A tryptophan on a helix of the DNA mismatch repair protein MutH, from Actinobacillus pleuropneumoniae serotype 5b, is the landmark of the site considered here. The site runs from this helix across a glutamine-bearing loop to a cluster of hydrophobic side chains near the C terminus. The binder is a nanobody (VHH) of 116 residues, and positions are numbered sequentially along each chain rather than by an antibody scheme.

The target sequence is: MQLSTFSHSEDELLKKANWLAGFTLGEIAHQLNIDVPLDLRRDKGWVGQLIETALGAKAGSKPEQDFAHLGIELKTIPINHKGFPLETTFVSLAPLTQNTGITWQTSHVRHKLQKVLWIPVQGERHIPVAERHIGQPILWEPSCEQEQQLKNDWEELMEYIIFGRLNEINATLGEVLQLRPKGRNRRSLTAAVNQQGERVQSLPLGFYLRKQFTAEILQNFLRSPL

The starting design is: EVQLVESGGGLVQPGRSLTLSCAASGFGHRTRWGGWYRQAPGKQRELVAAILNQETDHADSVKGRFTISRDNAKNSIYLQMNSLRPEDTALYYCAAQTDRKWVNYWGQGTQVTVSS

Predicted structure:
Amino acid sequence: MQLSTFSHSEDELLKKANWLAGFTLGEIAHQLNIDVPLDLRRDKGWVGQLIETALGAKAGSKPEQDFAHLGIELKTIPINHKGFPLETTFVSLAPLTQNTGITWQTSHVRHKLQKVLWIPVQGERHIPVAERHIGQPILWEPSCEQEQQLKNDWEELMEYIIFGRLNEINATLGEVLQLRPKGRNRRSLTAAVNQQGERVQSLPLGFYLRKQFTAEILQNFLRSPL
Amino acid sequence: EVQLVESGGGLVQPGRSLTLSCAASGFGHRTRWGGWYRQAPGKQRELVAAILNQETDHADSVKGRFTISRDNAKNSIYLQMNSLRPEDTALYYCAAQTDRKWVNYWGQGTQVTVSS
């Protein structure tokens, strides 16, 4: 199997992803001449970037899908020893301004979640990064029920944003989709609109999938026919 | 609780064939992904063949000589090794990810030695 090559079809992409399931992160990094960090605290995107490179996605910053020619977004999921997700999954930035007229159908959240290649990866801290195994890939589209849950949450969360109820947004809102801050310092601040319609500064917010939602995706795959 | 047991290794002359077997046991567990690895002394472990569902693939170094296969009824994974070379000498072990968990289960290995 030749890594880093362009995939012309969904089937070619899946064959590469199936091959990766046999490796640790260190083995893939070695094949690609990529240094392995001692831990991921300063390199939170490293695993995703490694897998993107291995599957032939264009490296670097990009607002579009990782495999736009196939309509596929790549997402890695760090898992514990029981296969449960260790983290929420970032989807897209929330539009804190100029958001009038955006619908679920036109949203970046829906666009990013139309078709996803999920790659589970061992993520427990006691396992050295180089020794963490790559799991079986899952090519996923939302079910009708999943899309309805995502739509309902997106609409509720966007209502808070549109009406400027920024101080009422917290991690308990939404069943499967939540809003969380995307930056940690003063240089991260961006424009937003408060309840009085005034332009204010806020941390950027991102849409994230809750761990339970991605856990269901993983469990449904495990129960699927061979 | 899945256990993988390899068999079929041994000493063979160059150009001969061997079939390695990997029997998986565990109540209610099925192997979904399976692979054969090898490791020679002083070398890094390498994946030589993989199978997921109906799709197989092989490392370039063994393509055309080695063939991975699976028997779902016996929950077993096989490696047919033809035209063996001295550089194929290694400890061979199977790995599997099941329909229950996303991490590799490992066998303890079977030695293959190719020498005249």

In the starting complex, the binder's L47, A50, D57 and A59 gather around that tryptophan, target W19, while the framework residue R45 forms a salt bridge with target E27. CDR1 reaches both the W19 helix and the target's C-terminal tail, and CDR3 lies along the loop carrying target Q136 and against the hydrophobic cluster. All structures, and all gains or losses of binding, are computed rather than measured. Each step alters the best design so far, called the incumbent, and is compared with it.

The first step changes T to F at position 31, in CDR1, and where this change is made the binder's predicted affinity climbs. The threonine only grazes target L226, and the phenylalanine makes no lasting contact with the target, so the contacts do not explain the gain. An effect on the shape of the loop is possible. The F31 variant becomes the incumbent.

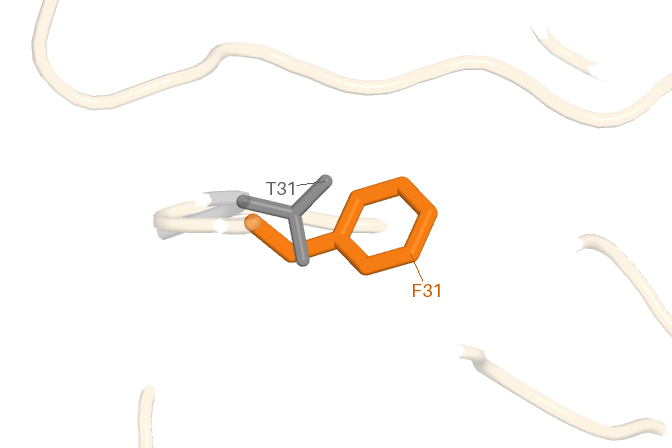
T to F at position 31, with the old binder laid onto the new pose, the old side chain gray and the new one orange; target residues, blue in the close-ups, are here too distant to be drawn. Dashes in these pictures mark polar contacts in a single prediction; the discussion ignores those that don't recur across predictions.

Carrying F to T at position 31 together with R to M at position 32, the binder is expected to attach far less firmly. In the incumbent, R32 of CDR1 rests against target Q136, whereas the variant cannot be placed on the target with any confidence. Giving up F31 may account for part of the loss and removing the charged arginine for more, but this step does not separate them. Neither change is kept.

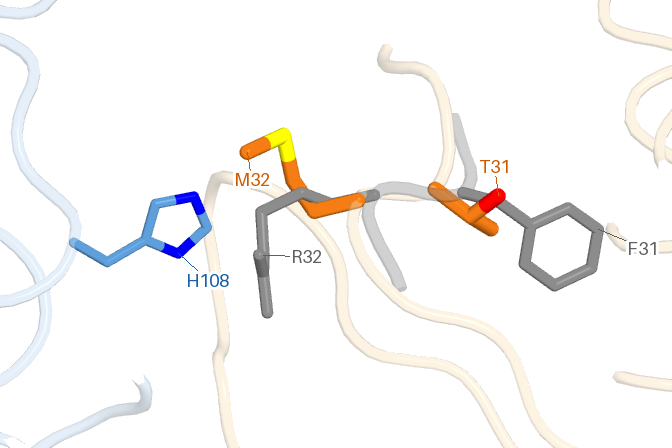
F to T at position 31 and R to M at position 32, with the old binder superposed on the new pose and target H108 drawn.

With R to F at position 32 alone, the binder is predicted to bind much less avidly. No reliable pose emerges to show what replaces the arginine's contact with target Q136. A rigid aromatic ring may be a poor substitute for a long, flexible side chain that can lie along the surface while leaving its charged tip in water. The incumbent retains R32.

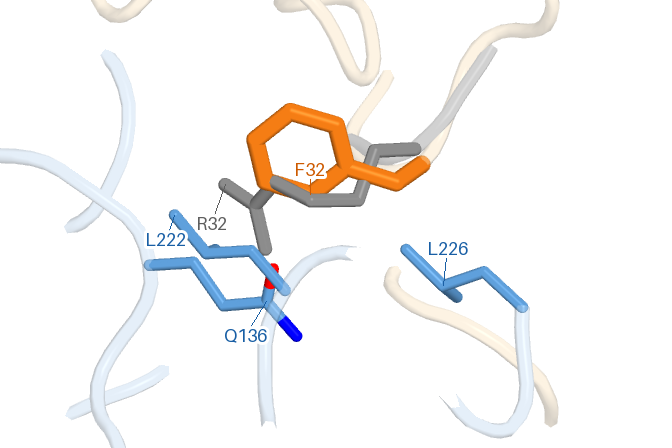
R to F at position 32, with the old binder overlaid on the new pose, beside target Q136, L222 and L226.

Within CDR3, changing Q to L at position 97 and W to V at position 102 strongly disfavors binding in the model. The binder's Q97 hydrogen-bonds to the backbone of target I134, and its W102 sits among target I79, P120, G135, Q136, I138, L218, F221 and L222. The variant has no dependable pose. A leucine side chain cannot make the hydrogen bond, and valine is much too small to cover the same largely hydrophobic surface. Either deficit could be responsible, and both changes are discarded.

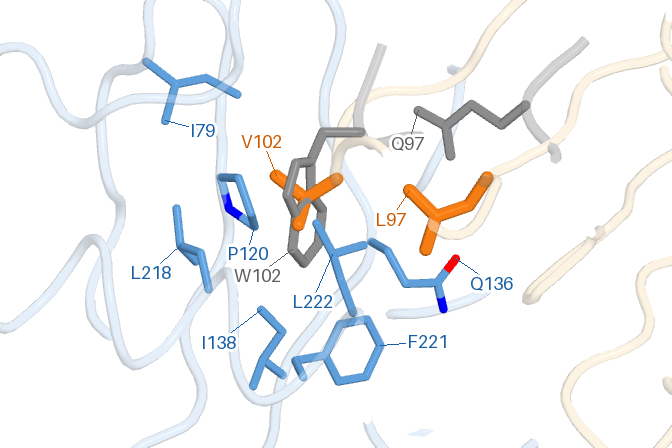
Q to L at position 97 and W to V at position 102, with target I79, P120, Q136, I138, L218, F221 and L222.

In models of the complex, the variant with T to Y at position 98 binds far less favorably than the incumbent. T98, in CDR3, hydrogen-bonds to target Q136 through its own backbone, a bond that tyrosine could in principle preserve. Yet the placement of the variant is uncertain, which suggests that exchanging a small, branched side chain for a large ring disturbs the loop that presents this backbone. The threonine stays.

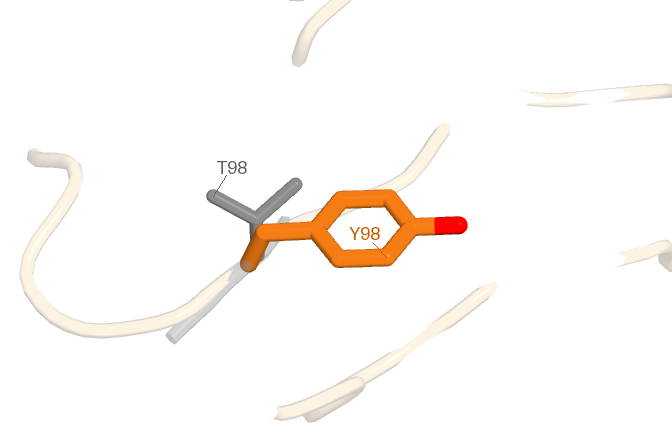
T to Y at position 98, with the old binder laid onto the new pose and no target residue near enough to draw.

Versus the incumbent, a design with K to V at position 101 and W to E at position 102 is computed to bind far worse. The binder's K101 only brushes target Q136, while its neighbor W102 occupies the hydrophobic cluster, and after the changes no credible binding arrangement is found. The cost of bringing a carboxylate among nonpolar side chains is a plausible cause, although the valine may contribute. The incumbent is unchanged.

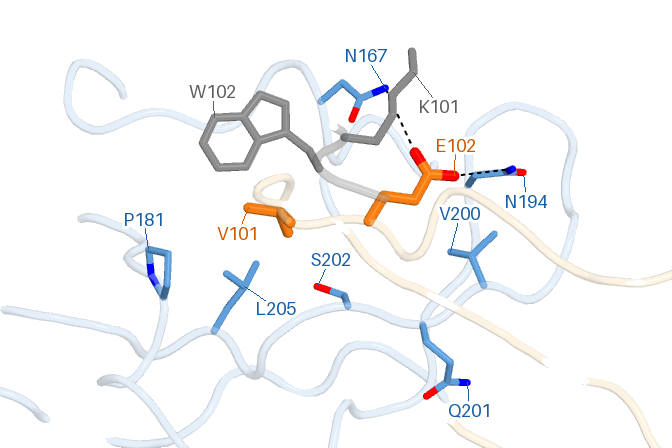
K to V at position 101 and W to E at position 102, with the old binder superposed on the new pose and target N167, P181, N194, V200, Q201, S202 and L205 drawn.

Where R to M at position 32 is combined with L to W at position 52, predicted affinity climbs steeply. In CDR2, the leucine touches target N18, and the larger tryptophan extends along the helix to target K15 as well. In CDR1, the methionine lies against target F221 in place of the arginine's contact with Q136, and the nearby binder residue R30 gains a hydrogen bond to the backbone of target S224. Broader coverage of the helix is an attractive explanation, but this step alone cannot apportion the credit. The new incumbent carries F31, M32 and W52.

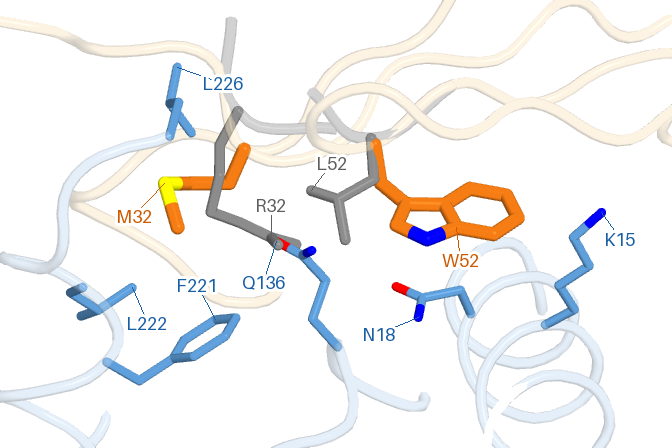
R to M at position 32 and L to W at position 52, with the old binder overlaid on the new pose, among target K15, N18, Q136, F221, L222 and L226.

Carrying W to K at position 33 and W to L at position 52, the binder is predicted to hold the target much less firmly. The incumbent's W33 hydrogen-bonds to the backbone of target N18 and lies against A21, G22 and Q136, while its W52 covers target K15 and N18. Without these rings, the model settles on no trustworthy pose. Both normally engage the same helix, so the loss could come from either, and both tryptophans are retained.

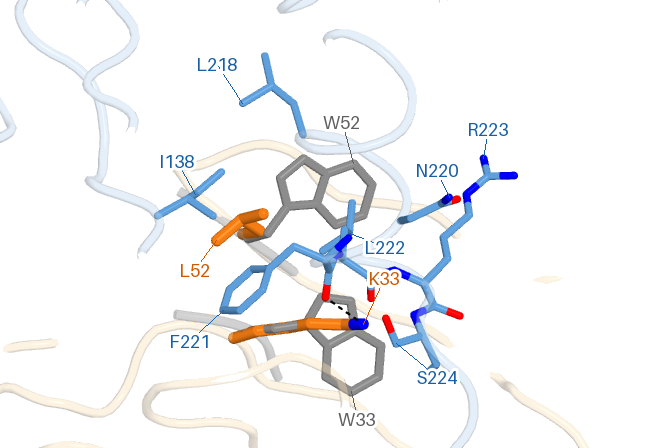
W to K at position 33 and W to L at position 52, with the old binder laid onto the new pose, near target I138, L218 and N220 through S224.

With D to A at position 99, in CDR3, the binder is expected to bind far less avidly. The aspartate rests on target L222, which the shorter alanine scarcely reaches. Elsewhere, the salt bridge from binder R45 to target E27 disappears. Binder R30 leaves target L226 and shifts its hydrogen bond from the backbone of S224 to that of P225, while binder N53 takes up contact with L226. The size of the penalty may reflect this wider rearrangement more than the small local loss. D99 is kept.

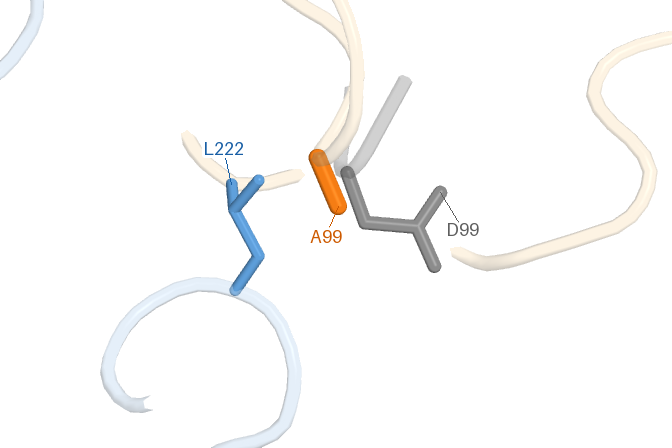
D to A at position 99, shown with target L222.

Changing R to V at position 30, within CDR1, heavily disfavors predicted binding. The arginine hydrogen-bonds to the backbone of target L222 and S224 and lies against L226, whereas valine has no persistent contact. Arginine probably suits this spot because it can reach the carbonyl groups exposed where the target's last helix ends. New contacts, including one between binder H29 and target L226, evidently do not compensate, and the change is dropped.

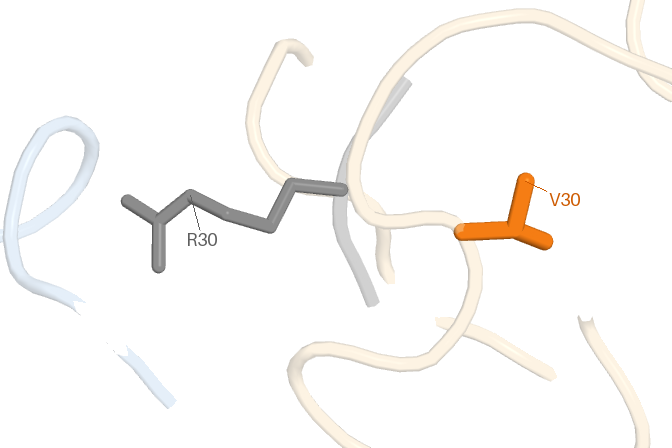
R to V at position 30, with the old binder superposed on the new pose and no target residue within drawing distance.

In the modelled complex, the variant with D to M at position 57 binds less favorably than the incumbent. The aspartate, in CDR2, touches target W19, and methionine adds M1, K15 and N18. At the same time, binder W52 loses target K15, binder W102 loses target I138, and the salt bridge to target E27 breaks. The methionine may compete with W52 for the same stretch of helix, so that richer local packing comes at the expense of the wider interface. D57 remains.

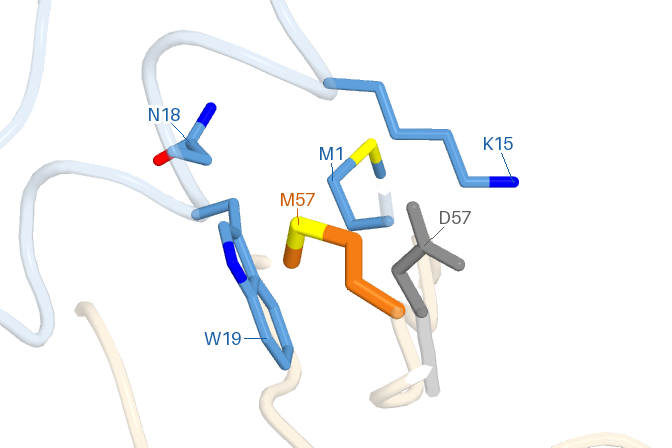
D to M at position 57, shown with target M1, K15, N18 and W19.

Versus the incumbent, R to S at position 30 is predicted to bind worse. Serine can donate a hydrogen bond, but it keeps none of the arginine's contacts with target L222, S224 and L226. Binder E55 also comes close to the like-charged target D11. The penalty is milder than with valine, yet together the two results suggest that this position needs reach as well as polarity. The incumbent keeps R30.

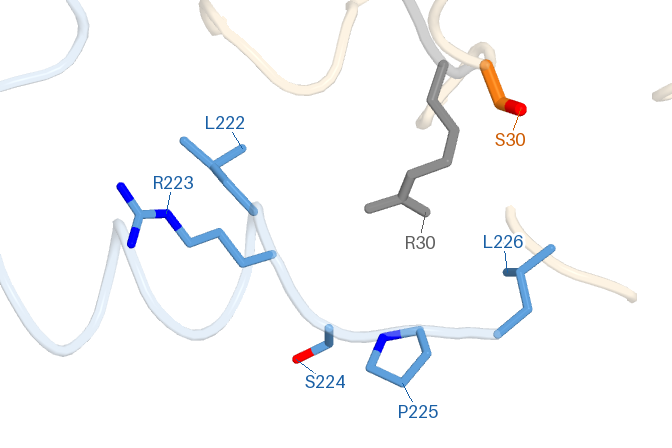
R to S at position 30, shown with target L222, R223, S224, P225 and L226.

Where W to L at position 52 is made on its own, computed affinity falls sharply. The tryptophan's packing against target K15 and N18 gives way to a complex with no well-defined pose. This isolates W52 as an important part of the gain in the seventh step. It also means that the loss in the eighth cannot be assigned to the lysine at position 33, since the leucine is enough to cause a large loss by itself. W52 is carried forward.

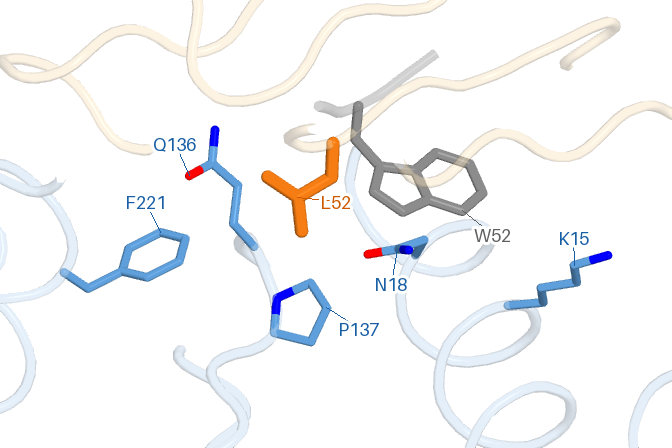
W to L at position 52, shown with target K15, N18, Q136, P137 and F221.

Carrying W to S at position 52, the binder is expected to attach about as firmly as the incumbent. Serine gives up the packing against target K15 and N18 but forms a hydrogen bond to N18, and the neighboring binder residues N53 and Q54 gain contacts with target L226 and the backbone of P137, respectively. Size alone therefore cannot explain this position. It seems to accept either a broad ring or a small polar group, and leucine is neither. With no clear gain, the incumbent stands.

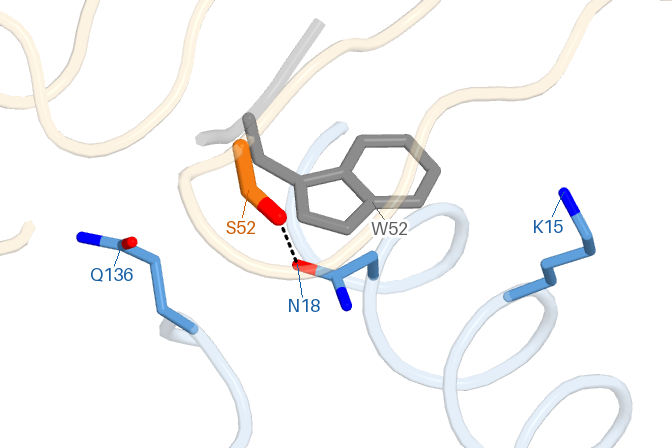
W to S at position 52, shown with target K15, N18 and Q136.

With M to R at position 32, the binder is predicted to bind more avidly. Methionine touches only target F221, whereas arginine lies along F221, L222 and L226 and hydrogen-bonds through its backbone to target Q136. Its long side chain apparently supplies packing despite its charge. The result implies that the seventh step owes its gain to W52, with the methionine a handicap. R32 joins F31 and W52 in the new incumbent.

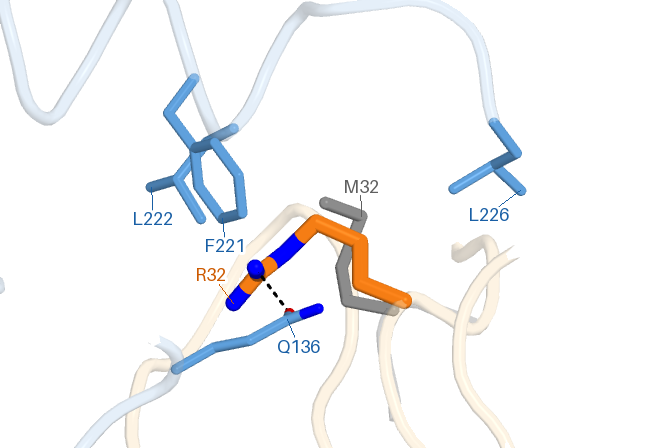
M to R at position 32, shown with target Q136, F221, L222 and L226.

Changing W to V at position 102, now with the rest of CDR3 intact, strongly disfavors modelled binding. Valine still touches target P120 and L222 and makes a backbone-to-backbone hydrogen bond with Q136, but it no longer reaches I79, I138, L218 or F221. Because the change is isolated, the loss can be assigned to this position, where hydrophobic character seems insufficient without the breadth of the indole ring. The change is rejected.

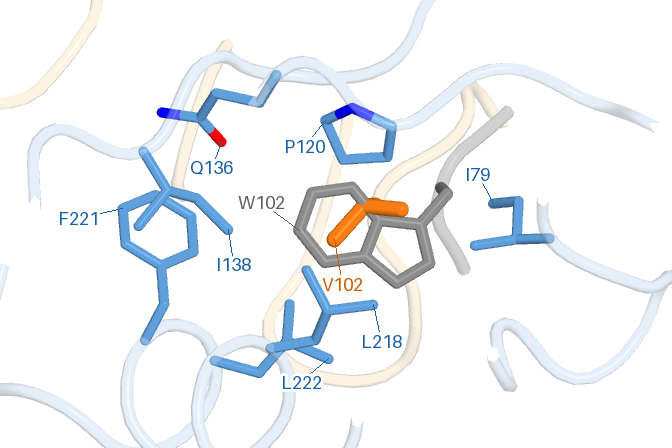
W to V at position 102, shown with target I79, P120, Q136, I138, L218, F221 and L222.

The best design overall is the one from the fifteenth step. It differs from the start only by T to F at position 31 and L to W at position 52, yet it is predicted to bind far better, and its interface is modelled with confidence.

Its sequence is: EVQLVESGGGLVQPGRSLTLSCAASGFGHRFRWGGWYRQAPGKQRELVAAIWNQETDHADSVKGRFTISRDNAKNSIYLQMNSLRPEDTALYYCAAQTDRKWVNYWGQGTQVTVSS

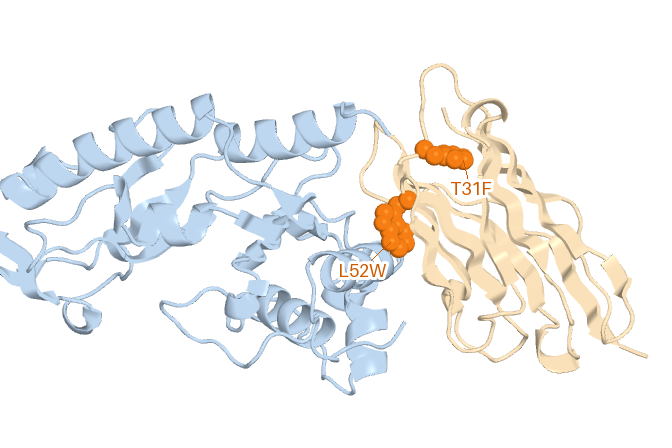
The whole final complex, with the target pale blue, the binder pale orange and the side chains that differ from the start shown as orange spheres.

The predictions favor a binder that engages the hydrophobic cluster, the C-terminal tail and the W19 helix of MutH together. On the binder, they call for tryptophan at position 102 to cover the cluster, and for arginines at positions 30 and 32 to reach the last helix and the tail. At position 52, facing target N18, they favor tryptophan, with serine about as good in the one background tested. Phenylalanine is preferred to threonine at position 31, although no direct contact accounts for this. The binder's W33 and Q97 hydrogen-bond to the target backbone, its L47, A50 and A59 surround target W19, and its R45 pairs with target E27, but none of these is tested singly.

The predictions disfavor a small side chain at position 102, short ones at 30, phenylalanine or methionine at 32, and leucine at 52. They also favor keeping the binder's compact polar residues D57, T98 and D99 over methionine, tyrosine and alanine, respectively, since each of those replacements appears to unsettle the interface well beyond its own position.